The target was a Rap1a immunity protein domain-containing protein from Rhodobacterales, possibly a single domain of it: MTVYQLLGALGDTAERGDVGNYLRGIIRKELASETPAFCPQDGQGRVDATALRDFALAKAPATADQKDMAARAVIIGYLEREYPCR

The starting binder was a nanobody (VHH): QVQLVESGGGLVQPGGSLRLSCAASGFTFSDYAMGWFRQDPGKEREFVAALESEYSFIAYADSVKGRFTISRDNAKNTLYLQMNNPKPEDTAVYYCARARGDSWEENSAGYAYWGQGTQVTVSS

Structure prediction before any mutation:
Amino acid sequence: MTVYQLLGALGDTAERGDVGNYLRGIIRKELASETPAFCPQDGQGRVDATALRDFALAKAPATADQKDMAARAVIIGYLEREYPCR
Amino acid sequence: QVQLVESGGGLVQPGGSLRLSCAASGFTFSDYAMGWFRQDPGKEREFVAALESEYSFIAYADSVKGRFTISRDNAKNTLYLQMNNPKPEDTAVYYCARARGDSWEENSAGYAYWGQGTQVTVSS
Repeated sequence: MTVYQLLGALGDTAERGDVGNYLRGIIRKELASETPAFCPQDGQGRVDATALRDFALAKAPATADQKDMAARAVIIGYLEREYPCR
Repeated sequence: QVQLVESGGGLVQPGGSLRLSCAASGFTFSDYAMGWFRQDPGKEREFVAALESEYSFIAYADSVKGRFTISRDNAKNTLYLQMNNPKPEDTAVYYCARARGDSWEENSAGYAYWGQGTQVTVSS
């Protein structure tokens, strides 16, 4: 999934469920790793769609960059900001 | 049959706190997005907050962001709204709602089942 596809899906209620499943897969895989990039506490780790969109637009403001950038990298970067490991 | 029963409403002072609960039954709680809405007499229901399953989306109305926290306990089939630093404009009947599916919605039309509501009054 590219950042372009992520931004389109965040704006479409019908596609949000698929994005939610995509988020769960990314987060569970990262938290199972030996050194996770982010560290939510119990009951945390949810994503604000508006905040994620704004973060993604800041990372890839031009459409050409959005089409060449992997959504996974932006999602992990967002989660590192929201749920830092200490 | 699907039932949603709110509790915990009442009178609260500005700057205080109150926690609302919504006991859910008649469906697999963890499969659905859940939300809180509120309503003043003569007005439409206003979105407050919603959340999906673990590691998915959460959303807040701008007017409550940073003050209210939505959470759920799937083991107890219960949805919560922690209301910190309430303001007089937060005075309303608060409704628990179950979305039609696993995705949250800001529009009340995206919710198929509703509780009876619990009154919250923030004194001026």

The site combined a helical surface, including target R16, L23, R24 and R28, with the target's Q44–D48 loop. The nanobody met it mainly through CDR2, with CDR3 lying near target R16 and G17. Numbering is sequential along each chain and follows no antibody scheme. Nothing here was measured; all structures and outcomes are predictions. Each trial changed the binder and was compared with the baseline, the best design up to that point.

## Trial 1: position 52

In the E52->D variant, predicted recognition of the target was far poorer. E52, in CDR2, had formed a hydrogen bond to target R46 through its backbone, and the variant could not be placed reliably. Aspartate keeps the charge but is shorter, so reach may matter, although a backbone contact does not explain this.

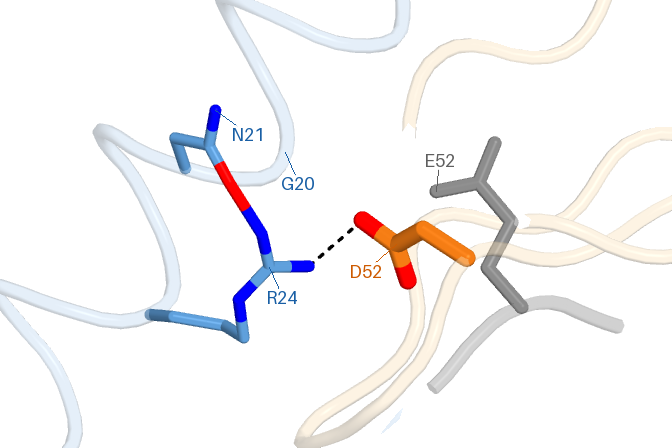
E52->D near target G20, N21 and R24, with the old side chain gray, the new one orange and target residues blue. These views use one predicted model apiece and draw its polar contacts as dashes; the description keeps to bonds found in a majority of the models.

## Trial 2: positions 53 and 56

Applied to this binder, S53->N/S56->N was predicted to be strongly detrimental to binding. In CDR2, S53 had hydrogen-bonded to target R24 and, through its backbone, to R46, while S56 paired backbones with target V47. No dependable binding mode emerged. The larger amides may have crowded the interface, but their effects could not be separated.

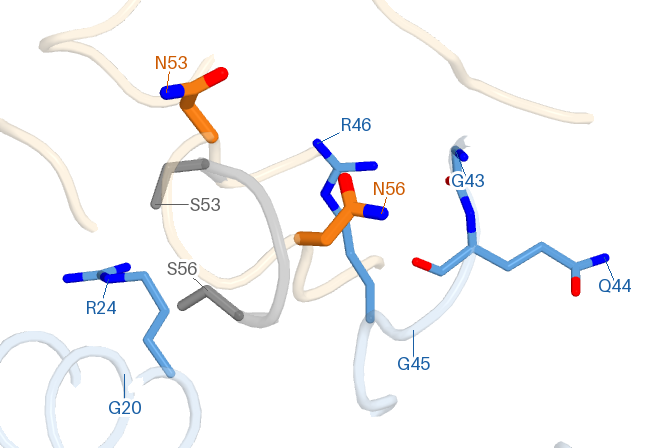
S53->N/S56->N laid onto the baseline pose, near target R24, G45 and R46.

## Trial 3: positions 56 and 104

With S56->E/W104->S, predicted affinity fell far below the baseline. Glutamate added bulk and charge where the binder paired with target V47, and serine removed the CDR3 ring that had rested against target R16. Either could have left the variant's placement uncertain.

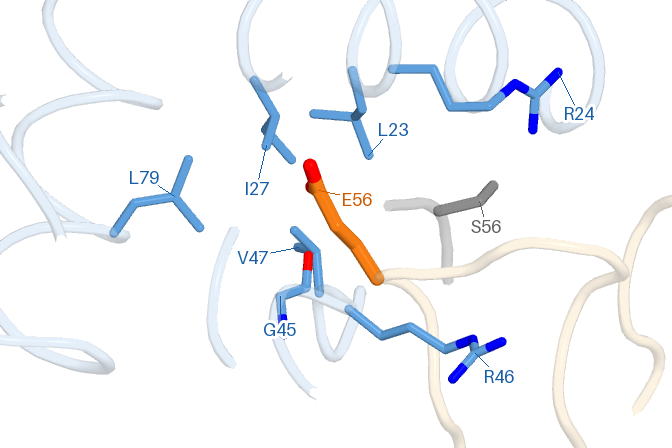
S56->E laid onto the baseline pose, near target L23, R24, I27 and V47.

## Trial 4: position 56

Following S56->T, modelled binding was greatly reduced, and no clear complex formed. Threonine keeps the hydroxyl and adds only a branching methyl group. This suggested that the backbone pairing with target V47 needed a compact, unbranched residue.

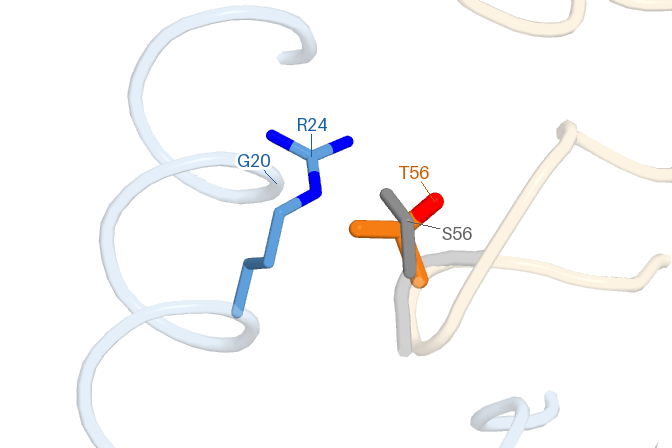
S56->T beside target G20 and R24.

## Trial 5: positions 57 and 103

The F57->L/S103->P variant was predicted to recognize the target far less well. F57, in CDR2, had filled a hydrophobic patch of target L10, V19, G20, L23, V47 and A49, while S103, in CDR3, hydrogen-bonded to the target G17 backbone. Leucine offers less surface, and proline removes the hydroxyl and restricts the loop. With no trustworthy pose, neither could be singled out.

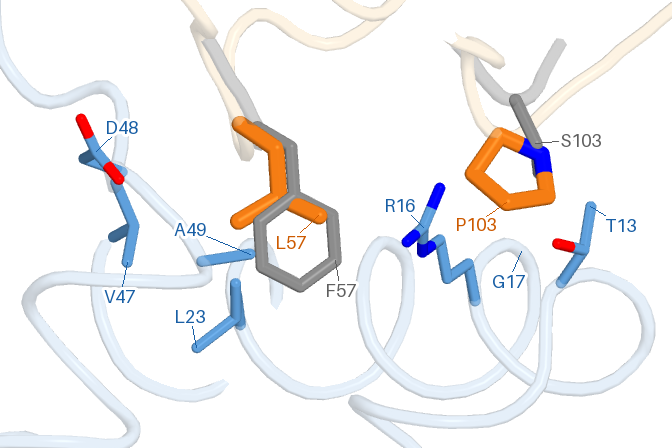
F57->L/S103->P laid onto the baseline pose, near target R16, G17, L23 and V47.

## Trial 6: position 55

Y55->F was predicted to be highly detrimental to binding. Y55, in CDR2, had lain against target R24, I27, R28, L31 and G45, with a backbone hydrogen bond to R24. Removing only its hydroxyl left the orientation unresolved. That group may suit the site's polar edge, but no specific bond accounted for its importance.

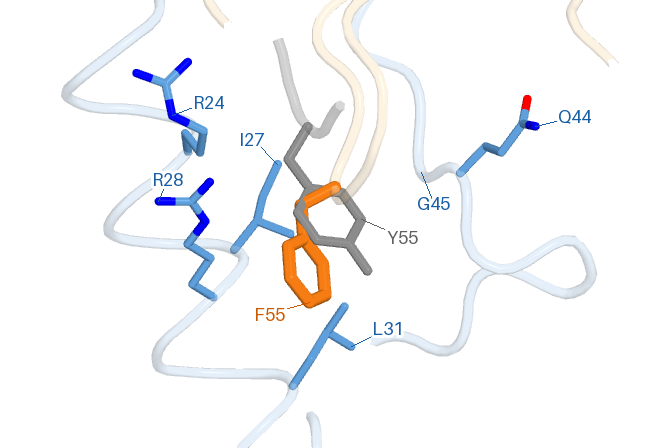
Y55->F among target R24, I27, R28 and L31.

## Trial 7: positions 57 and 58

For F57->W/I58->D, computed affinity was sharply diminished, with no settled arrangement. Tryptophan may have been too large for the hydrophobic patch. I58, in CDR2, had contacted target R46 and D48 and paired backbones with V47, so aspartate might also have been repelled by D48.

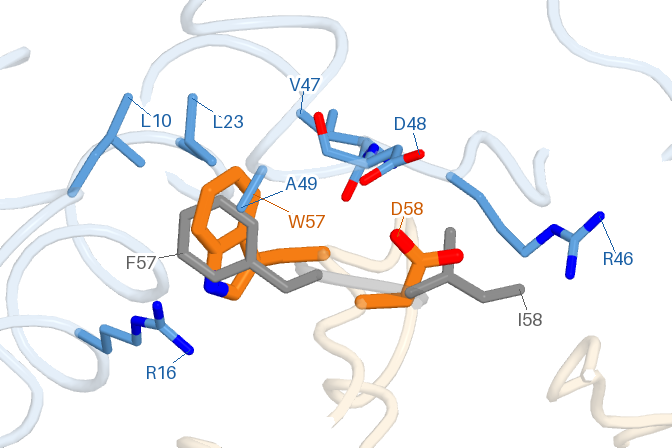
F57->W/I58->D near target L10, L23, R46 and D48.

## Trial 8: positions 53 and 57

Following S53->A/F57->L, predicted binding dropped steeply, and the binder found no convincing position. Alanine could not keep the side-chain hydrogen bond to target R24, and leucine replaced the ring beside target V19 and L23. Their separate costs remained unknown.

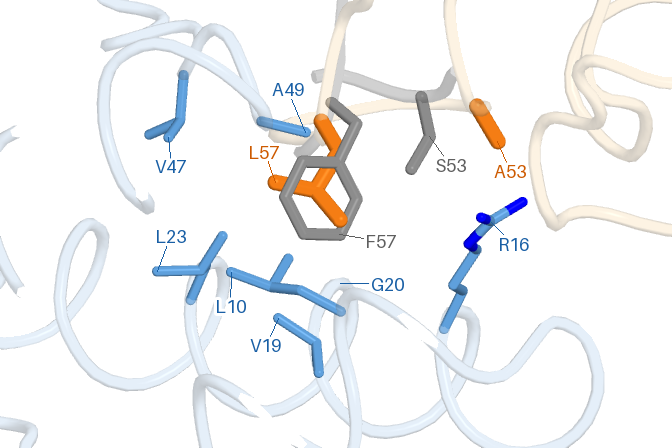
S53->A/F57->L with target L10, V19, L23 and V47.

## Trial 9: positions 55 and 56

In the Y55->L/S56->D variant, modelled recognition was much poorer, and the complex was ill defined. Leucine removed the broad aromatic face lying along target R24 and R28. Aspartate enlarged position 56, where even threonine had been unfavorable, so both changes were plausible causes.

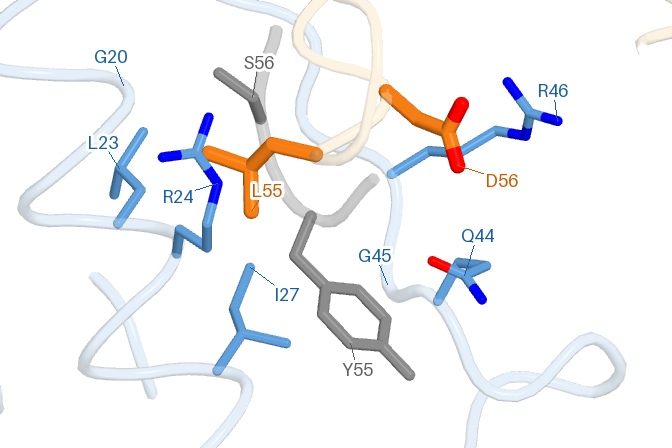
Y55->L/S56->D near target L23, R24, I27 and G45.

## Trial 10: position 53

Applied alone, S53->D was predicted to be beneficial for binding. D53 kept the backbone hydrogen bond to target R46 but lost serine's bond to R24. No salt bridge replaced it, so the gain may have reflected general attraction between the carboxylate and these arginines. S53->D was carried into the baseline.

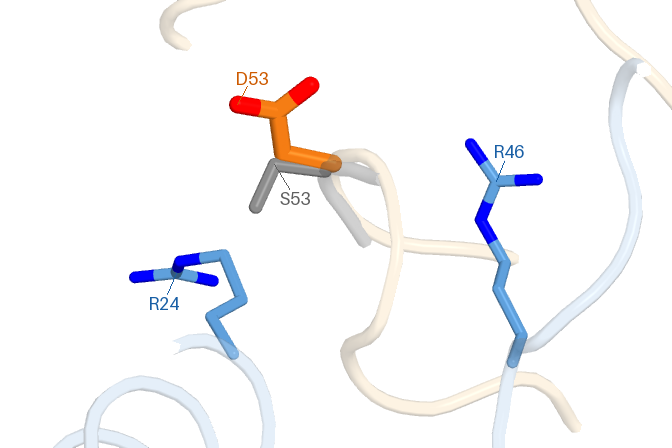
S53->D with target R24 and R46.

## Trial 11: positions 55 and 104

With Y55->F/W104->F, predicted affinity was far below the new baseline, and placement was unreliable. W104 had rested against target R16 and hydrogen-bonded to it through its backbone, and phenylalanine offers arginine a smaller ring. However, Y55->F alone had caused a large loss earlier, leaving the cost of W104->F undetermined.

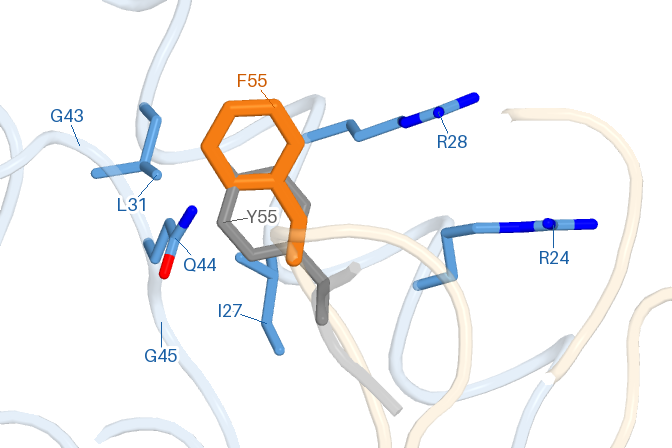
Y55->F near target R24, I27, R28 and G45.

## Trial 12: positions 55 and 58

Following Y55->K/I58->Q, computed binding was severely reduced, without a credible binding mode. Lysine put positive charge where tyrosine had met target R24 and R28, which could be repulsive. Glutamine replaced the nonpolar, strand-favoring isoleucine along target R46, V47 and D48. Neither effect was isolated.

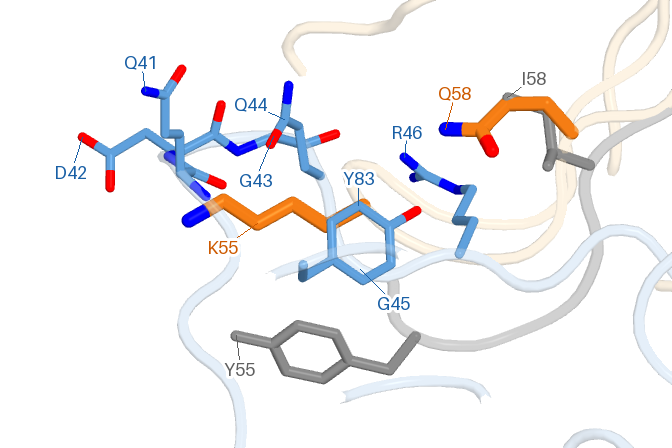
Y55->K/I58->Q laid onto the baseline pose, near target Q44, G45 and R46.

## Trial 13: positions 56 and 57

In the S56->G/F57->L variant, predicted recognition was essentially intact. G56 kept the backbone pairing with target V47 but lost the hydrogen bond that S56 made to R24 in this baseline. L57 still met target L10, V19, L23 and A49, giving up R16 and G20 and adding V47. Elsewhere, binder E54 gained a salt bridge with target R28 and binder I58 a backbone bond with target A49, while W104 lost its bond to target R16.

Leucine was therefore tolerable here, perhaps because glycine let the loop adjust or because D53 was now present. Neither change was carried forward.

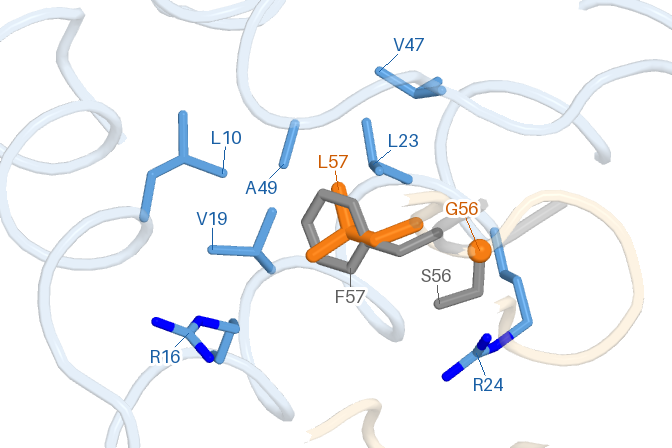
S56->G/F57->L among target L10, V19, L23, R24 and V47.

## Trial 14: position 52

E52->Q was predicted to be very detrimental to binding, and yielded no well-defined complex. Glutamine keeps glutamate's length but lacks its charge. Together with E52->D, this suggested that both properties mattered near target R24, although the backbone bond from E52 to target R46 explained neither loss.

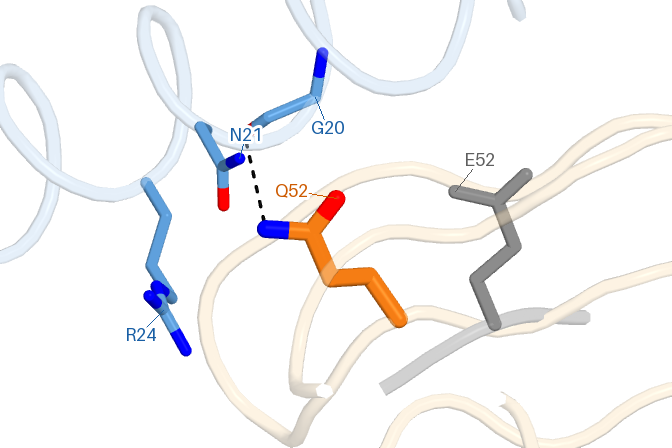
E52->Q near target G20, N21 and R24.

## Trial 15: position 51

For L51->H, modelled affinity was greatly diminished relative to the baseline. L51, in CDR2, had leaned against target R46, and the variant could not be positioned with confidence. A rigid, polar imidazole may fit that arginine less well, or may disturb the loop itself.

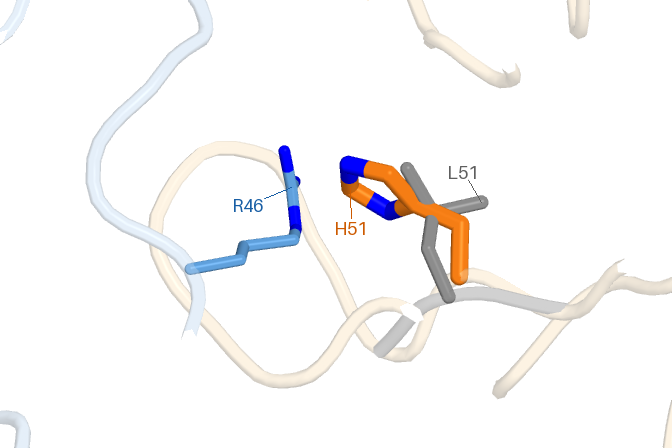
L51->H laid onto the baseline pose, beside target R46.

## Trial 16: positions 102 and 103

Following D102->N/S103->A, predicted binding was enhanced. In CDR3, D102 had made no consistent contact, whereas N102 grazed target N21 and R24. A103, like S103 in this baseline, only brushed target G17. Such faint contacts did not explain the gain, and neither change could be credited alone. Both joined the baseline.

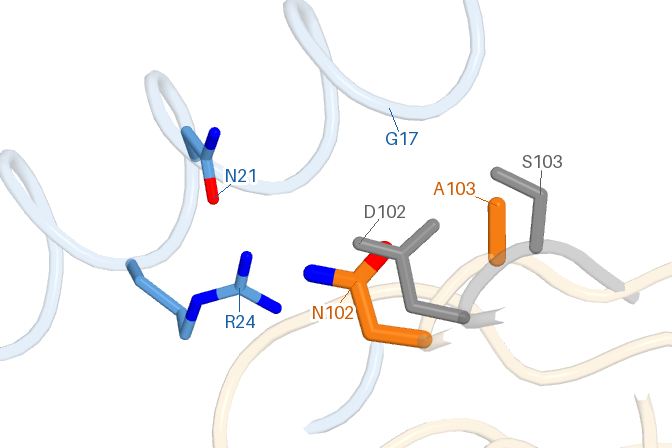
D102->N/S103->A near target G17, N21 and R24.

## Trial 17: position 57

In the F57->I variant, computed recognition was far poorer, with no reliable pose. F57 had covered target L10, V19, G20, L23 and A49. Isoleucine is also hydrophobic, but it is smaller and branches next to the backbone, so shape probably mattered as well as hydrophobicity.

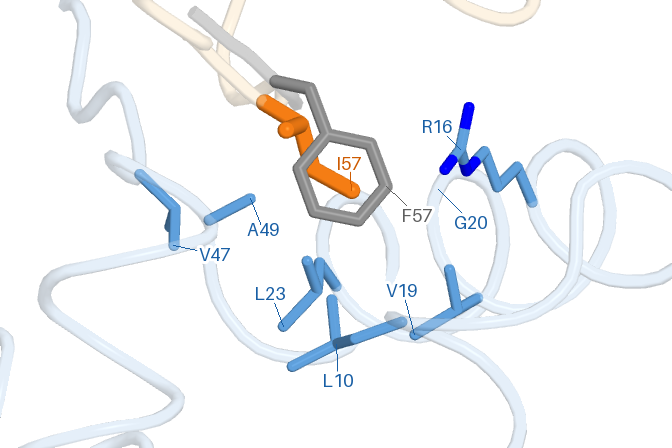
F57->I facing target L10, V19, G20 and L23.

## Trial 18: position 53

Applied to this baseline, D53->A was predicted to be detrimental to binding, although the complex remained defined. A53 kept the backbone bond to target R46. Target R24 gained a salt bridge with binder E52 and a bond to the binder E54 backbone, but lost its backbone bond with binder Y55. The decline was consistent with a useful negative charge at position 53, and D53 was retained.

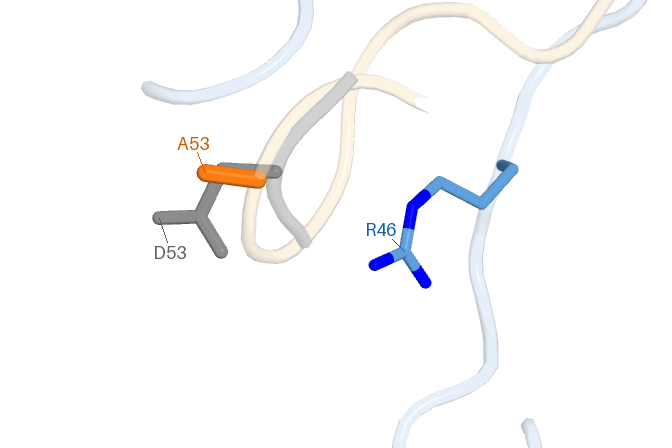
D53->A beside target R46.

## Final design and target preferences

The best design carried S53->D/D102->N/S103->A: QVQLVESGGGLVQPGGSLRLSCAASGFTFSDYAMGWFRQDPGKEREFVAALEDEYSFIAYADSVKGRFTISRDNAKNTLYLQMNNPKPEDTAVYYCARARGNAWEENSAGYAYWGQGTQVTVSS

It was predicted to bind far better than the starting nanobody, with moderate confidence in the modelled interface.

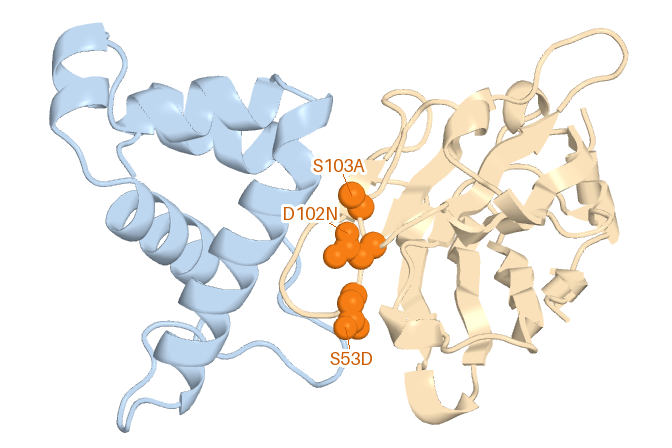
The final complex, with the target pale blue, the binder pale orange and side chains that differ from the start shown as orange spheres.

The predictions favored an interface carried by CDR2, with binder positions 56 and 58 pairing backbones with target V47. Near target R24 and R46, they favored leucine at binder position 51, glutamate at 52 and aspartate at 53. Position 55 favored tyrosine against target R24, I27, R28 and L31, and position 56 a very small residue. Phenylalanine at 57 suited the patch around target L10, V19 and L23, with leucine tolerated only alongside G56 and D53. In CDR3, N102 and A103 were favored as a pair. Binder W104 and the salt bridge from E106 held target R16, but these residues, like I58, were never changed alone.

The predictions argued against histidine at binder position 51, shortening or neutralizing E52, alanine at 53, replacing Y55, enlarging S56 and isoleucine at 57. Within CDR2, even chemically conservative changes often carried a large predicted cost.